A nanobody against the CUB domain of NAS-39

An exposed protein strand poses a double problem: its side chains must be fitted by shape, while its backbone polar groups need partners once water is displaced. Here a nanobody faced strands and loops of mixed apolar and acidic character on the CUB domain of the Caenorhabditis elegans zinc metalloproteinase NAS-39. All structures and binding changes came from computation, and none was measured.

Target sequence: CGGYLKASNGSISSPNFPEMYPNSKTCIWEIEAPDGYHIFLNFTKFNVEGMKTECAYDYVKIGDSEKLCGEYHEALLFTTPRNRVRIEFSSDSSVERDGFFANFIAD

Starting nanobody: QVQLVETGGGLVQAGGSLRLSCATSGFIIIFVPMGWYRQAPGKERELVASITYSGNTNYADSVKGRFTISRDNAKNTISLEMNSLKPDDTAVYYCNILGKRHRGLFNWGQGTQVTVSS

Co-folded model of the target and the binder:
């Protein structure tokens, strides 16, 4: 999981998506769009273990954002400040959820 | 569809202050470029303040020095601080994404009425 993505569009997801993600996993994506573009991220599925106020266990982090966790039934939308973004997914040793799926597009 | 909810309007005397707030239900809009717009009766909706991806702000000449747009990512809100209000600021105020490429995803809310009496 993870990797370097130099593209104008694509997708990322938790490992095993749409099945539950594994324990004790760390995935790191680096997405690079052309110079002068921003990256618009649309998380159409998001269910990551944790309390939304704390995310002490499992989380997704987008660039310098606070950690994200919990279950969202509506889309999570982000625009990056630059043409490159690091996205981190981390799961601890217990409790799995369905994970996430996100589309991205340079715009 | 993203639903945008504006609050904080009201009736205020000229020279007064108000703080508007823009929130969504169940969405996280982090670093999404946002603007505050206003529409007075019989006029077209106009952009009065905006905040970009990097936090840079821009203002219409008619509100410069009086209005301040800010973003609170922890609360998932966009705010407009309005000071030194004038009767000409009377309008319904709306928040939305800047530009039109994602407008199909971001519907206009009902807005919040600001009325400034002389």
């Amino acid at each position: 999981c993870g990797g370097y993505l130099k593209a104008s569009n694509g997708s990322i997801s938790s490992p095993n998506f749409p099945e539950m993600y594994p324990n004790s996993k760390t995935c790191i994506w680096e997405i690079e769009a052309p110079d002068g573009y921003h990256i618009f991220l649309n998380f159409t599925k998001f269910n990551v273990e944790g309390m939304k106020t704390e995310c002490a266990y499992d989380y997704v982090k987008i660039g310098d954002s606070e950690k994200l966790c919990g279950e969202y039934h509506e889309a999570l939308l982000f625009t990056t400040p630059r043409n490159r973004v690091r996205i981190e997914f981390s799961s601890d040793s217990s409790v799995e959820r369905d994970g996430f799926f996100a589309n991205f597009i340079a715009d | 569809q993203v639903q945008l909810v504006e609050t904080g309007g009201g009736l205020v005397q000229a020279g007064g202050s108000l703080r508007l707030s823009c929130a969504t239900s169940g969405f996280i809009i982090i670093f999404v470029p946002m603007g505050w717009y206003r529409q007075a009766p019989g006029k077209e909706r106009e952009l009065v303040a905006s905040i970009t991806y990097s936090g840079n702000t821009n203002y219409a000449d008619s509100v410069k020095g009086r209005f301040t747009i800010s973003r609170d990512n922890a609360k998932n809100t966009i705010s407009l601080e309005m000071n030194s209000l004038k009767p000409d600021d009377t309008a319904v105020y709306y928040c939305n994404i800047l530009g039109k490429r994602h407008r199909g995803l971001f519907n206009w809310g009902q807005g919040t009425q600001v009325t400034v009496s002389s």

Numbering is sequential along each chain, without antibody conventions. The starting design, which could not be placed reliably on the target, was the first incumbent, the best design so far.

Mutant I28T/I30R/H102I gave a predicted gain in affinity and became the incumbent. A defined complex emerged: in the binder's CDR1, Thr28 lay against target Leu76 and Arg30 formed a salt bridge with target Glu66, while Ile102 in CDR3 met target Phe40 and Asp107. Charge pairing and apolar burial plausibly both helped, though their shares were not separated.

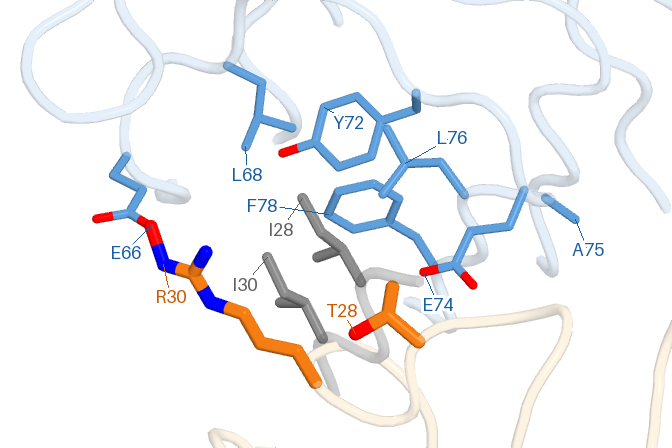
I28T and I30R near target Glu66 and Leu76, with old side chains gray, new ones orange and target residues blue. Each close-up shows one of several predicted models, with close polar atoms joined by dashes; the description keeps to bonds found in a majority of the models.

Following F27L/R30I/Y53M/G99Y, modelled binding was severely impaired, and the complex lost its definition. Binder Phe27 had rested on target Leu77, whereas Tyr53 and Gly99 had only grazed the target. Isoleucine could not replace the salt bridge from Arg30 to target Glu66, one likely cost among several.

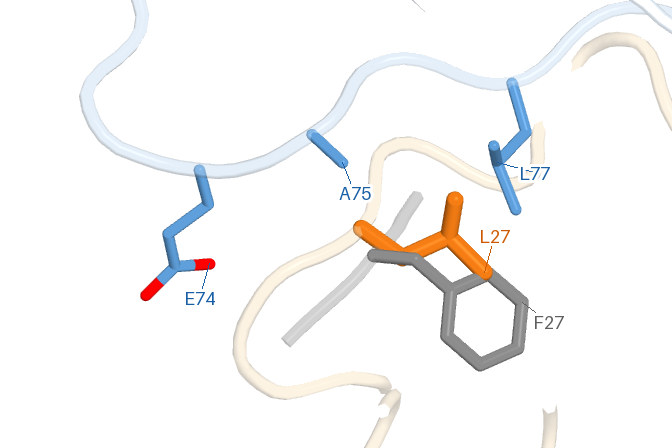
F27L beside target Glu74, Ala75 and Leu77.

Under V32W/P33T/K100H, predicted affinity fell sharply, leaving no dependable pose. Binder Val32 had fitted against target Leu77 and Phe78, Pro33 had lain on target Thr79, and Lys100 had brushed target Asp107. Tryptophan may have been too large for the valine's place.

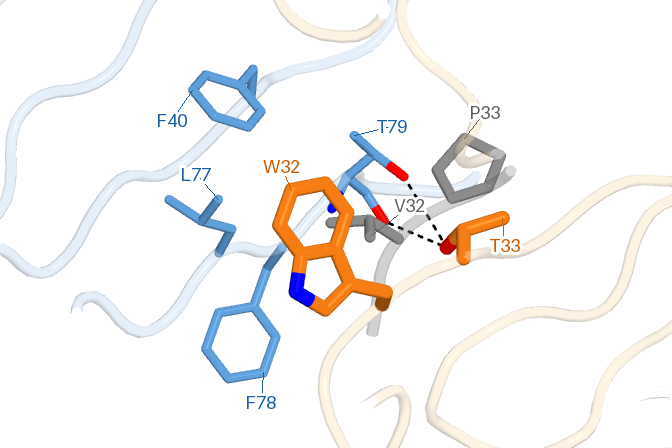
V32W and P33T near target Leu77, Phe78 and Thr79.

The F27H/T28G/F31W/I102T mutant showed reduced computed binding and no settled placement. All four positions had supplied packing, notably binder Phe31, which covered target Leu68, Leu76 and Phe78 and hydrogen-bonded to Thr79, backbone to backbone. A bulkier ring there and greater polarity at 27 and 102 may have spoiled the fit.

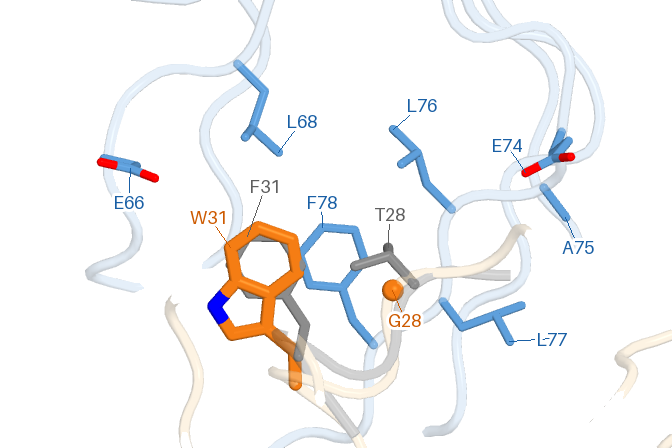
F31W and T28G near target Leu68, Leu76 and Phe78.

For T28N/R30M/P33T/R101W, predicted affinity was far below the incumbent's, and the pose became uncertain. Methionine removed the charge facing target Glu66. Binder Arg101 had hydrogen-bonded to the backbone of target Ala106 and engaged Asp107, so both binder loops may have lost polar anchors.

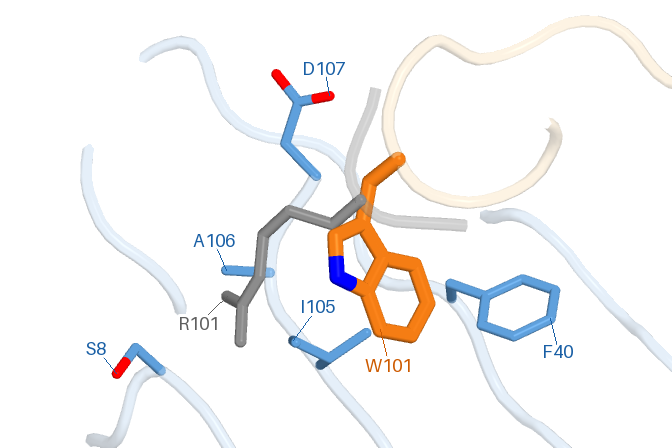
R101W beside target Ile105, Ala106 and Asp107.

Mutant F27Y/F31V/Y53I suffered a large predicted loss in affinity, with no reliable complex. The binder gained a hydroxyl on the ring that had met target Leu77, and lost the ring that had covered target Leu68, Leu76 and Phe78. Either could have hurt, and the marginal position 53 was not tested separately.

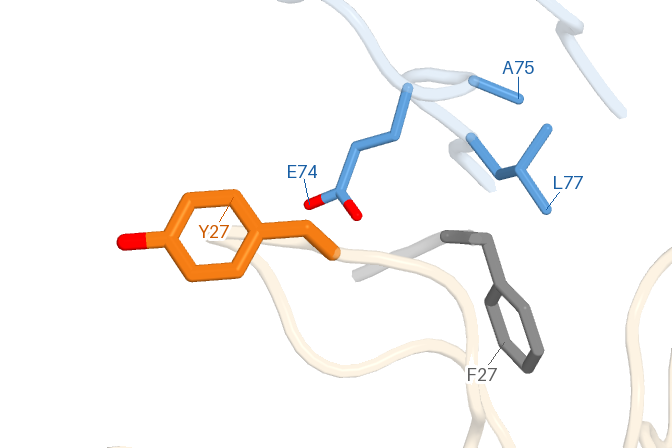
F27Y, laid onto the earlier design's pose, near target Glu74, Ala75 and Leu77.

Following L98V, modelled binding was essentially unchanged, and the incumbent stayed. Neither side chain made lasting contact with the target. Binder Ile102 gained a backbone hydrogen bond to target Asp107, and binder Phe106 met target Phe40, without evident benefit.

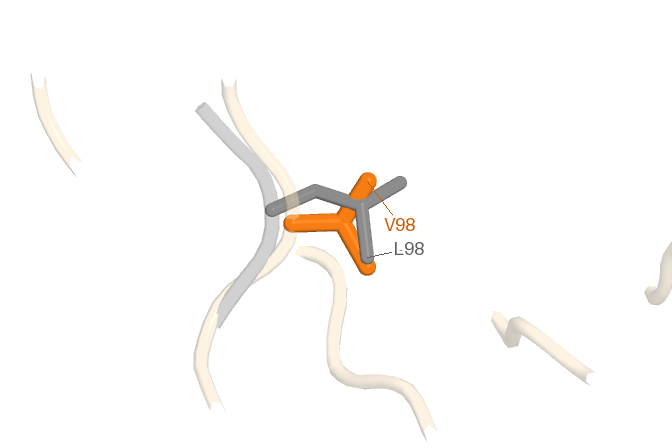
L98V, with no target residue close enough to draw.

Under Y53S, predicted affinity went up, and this mutant became the incumbent. Tyr53 in the binder's CDR2 had skimmed target Thr79, Thr80 and Pro81, while serine made no persistent contact. Removing an awkward ring may have eased the approach, but no new contact explained the gain.

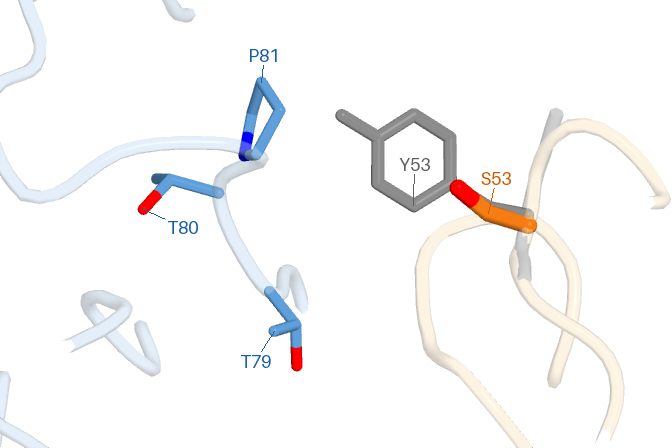
Y53S near target Thr79, Thr80 and Pro81.

The P33A mutant showed about the same computed binding and was not kept. Proline had packed against target Thr79, whereas alanine, which has the amide hydrogen that proline lacks, made a backbone hydrogen bond to it. This exchange seemed roughly even, despite added contacts from binder Arg101 and Ile102 to target Ile105 and Asp107, respectively.

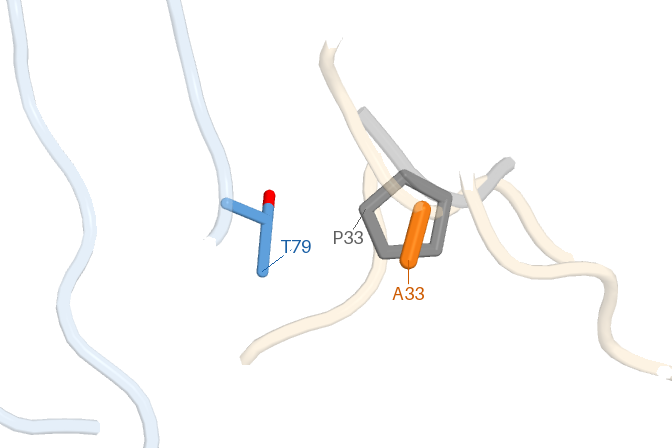
P33A beside target Thr79.

For F27W/F31M/G99Y, predicted affinity was much lower than the incumbent's, and no clear pose survived. The binder's phenylalanines had covered target Leu76, Leu77 and Phe78. Their replacements remained hydrophobic, suggesting that shape mattered too, although tyrosine at 99 could also have crowded target Asp107.

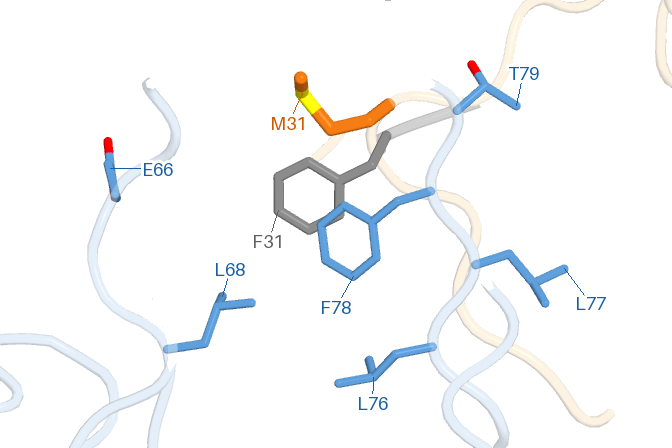
F31M near target Leu76, Phe78 and Thr79.

Mutant T52S/S54G/N56S produced no appreciable change in predicted affinity and was set aside. These CDR2 positions had no sustained target contact before or after, which probably explained their tolerance. The backbone bond from binder Ile102 to target Asp107 appeared again.

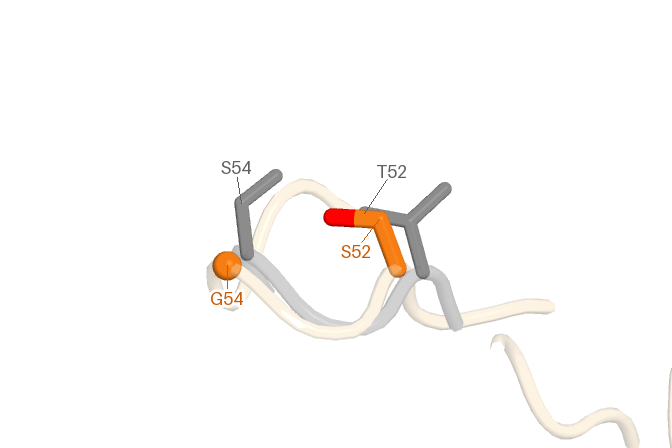
T52S and S54G, with no target residue close enough to draw.

Following T28I/R30G/V32I, modelled binding was greatly impaired and the placement became unreliable. Binder Thr28, lightly touching target Glu74, Ala75 and Leu76, lost its hydroxyl, and Val32 grew beside target Leu77 and Phe78. Glycine also removed the charge opposite target Glu66, again a plausible cause.

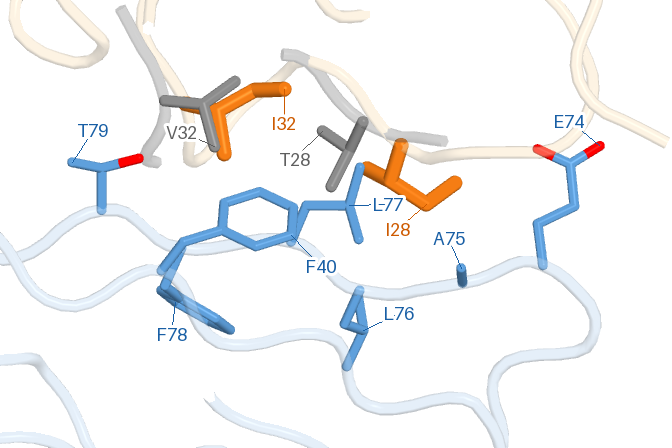
V32I and T28I near target Ala75, Leu76, Leu77 and Phe78.

Under F27L/T28S/R101K, predicted affinity went down, although the pose held. Binder Leu27 still met target Leu77, but Ser28 no longer reached target Leu76. Lys101 retained the contacts with target Asp107, to which Ile102 added a backbone bond, but lost arginine's hydrogen bond to the target Ala106 backbone. Small losses from these conservative changes may have accumulated.

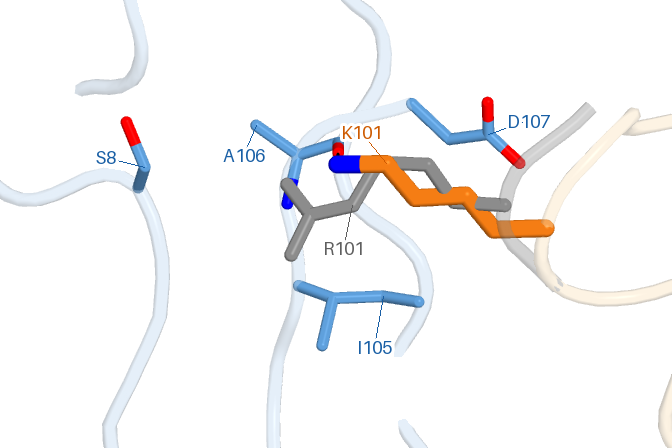
R101K beside target Ile105, Ala106 and Asp107.

The F106L mutant showed much the same computed binding, leaving the incumbent in place. Binder Phe106 had packed against target Phe40 and Leu77, while leucine merely grazed Leu77. That ring's contacts therefore seemed to contribute little.

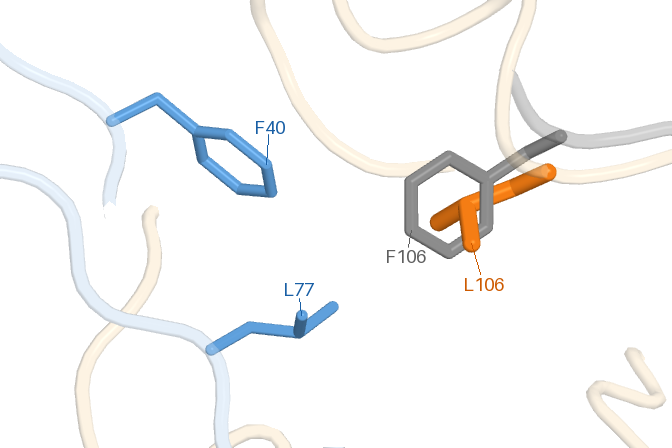
F106L near target Phe40 and Leu77.

For F27I/V32I/G99D, predicted affinity was far lower than the incumbent's, without a trustworthy pose. Isoleucines reshaped two binder side chains that had rested on target Leu77. Aspartate at 99 also brought negative charge near target Asp107, so repulsion may have compounded poor packing.

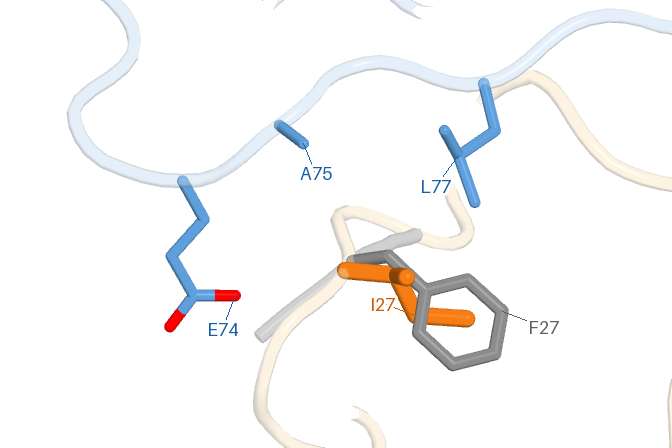
F27I beside target Glu74, Ala75 and Leu77.

Mutant I29F/P33A/N56S/R103P gave a large predicted gain in affinity and became the incumbent. Binder Ala33 both packed against target Thr79 and made a backbone hydrogen bond to it. Binder Phe27 gained contact with target Ala75, and Thr28 with target Tyr72 and Glu74. Positions 29, 56 and 103 had no lasting target contact before or after. Since P33A and N56S had appeared in neutral mutants, Phe29 or Pro103 may have shaped the loops favorably, but neither was isolated.

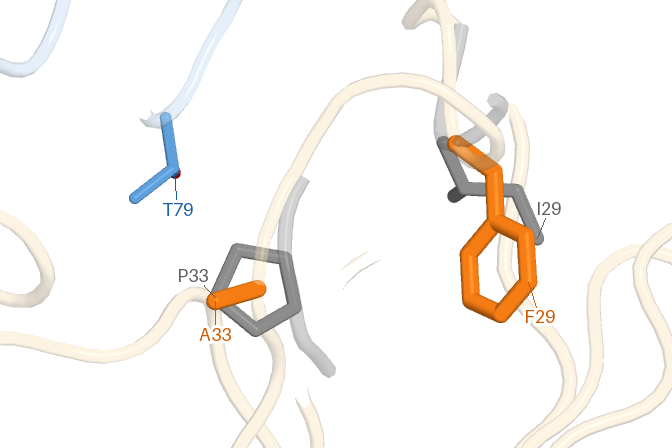
P33A and I29F, with target Thr79.

This mutant was the best overall, with a confidently modelled interface and predicted binding far better than at the start. It carried I28T/I29F/I30R/P33A/Y53S/N56S/H102I/R103P.

Final nanobody: QVQLVETGGGLVQAGGSLRLSCATSGFTFRFVAMGWYRQAPGKERELVASITSSGSTNYADSVKGRFTISRDNAKNTISLEMNSLKPDDTAVYYCNILGKRIPGLFNWGQGTQVTVSS

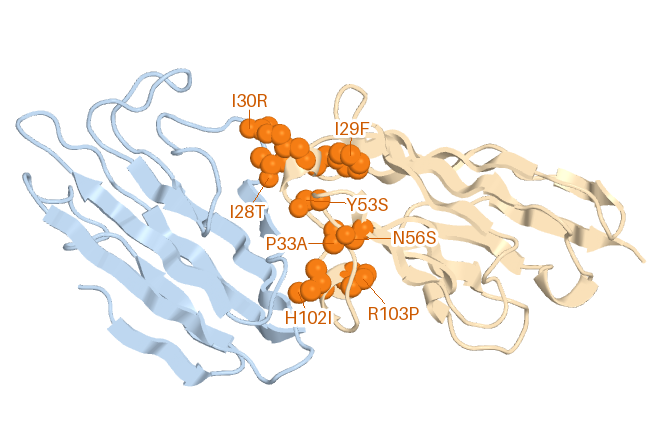
The final complex, with the target pale blue, the binder pale orange and side chains that differ from the start as orange spheres.

The predictions favored a CDR1 laid along target Ala75 to Thr79, hydrogen-bonded through the backbone at binder positions 26, 28, 31 and 33. Its preferred side chains were phenylalanine at 27 and 31 and compact valine at 32 over the target's leucines and Phe78, threonine at 28 to pack and bond to the target backbone, and arginine at 30 opposite target Glu66. In CDR3 they favored Arg101 reaching the target Ala106 backbone and apolar Ile102 against target Phe40 and Ile105, with backbone bonds to target Asp107. Small serine suited binder position 53, while 52, 54, 56, 98 and 106 tolerated modest changes.

The modelled outcomes argued against removing the charge at binder position 30, reshaping 27, 31 or 32, and placing bulk or negative charge at 99. Those changes always came in combination, so the evidence supported preserving the arrangement as a whole more firmly than any single residue.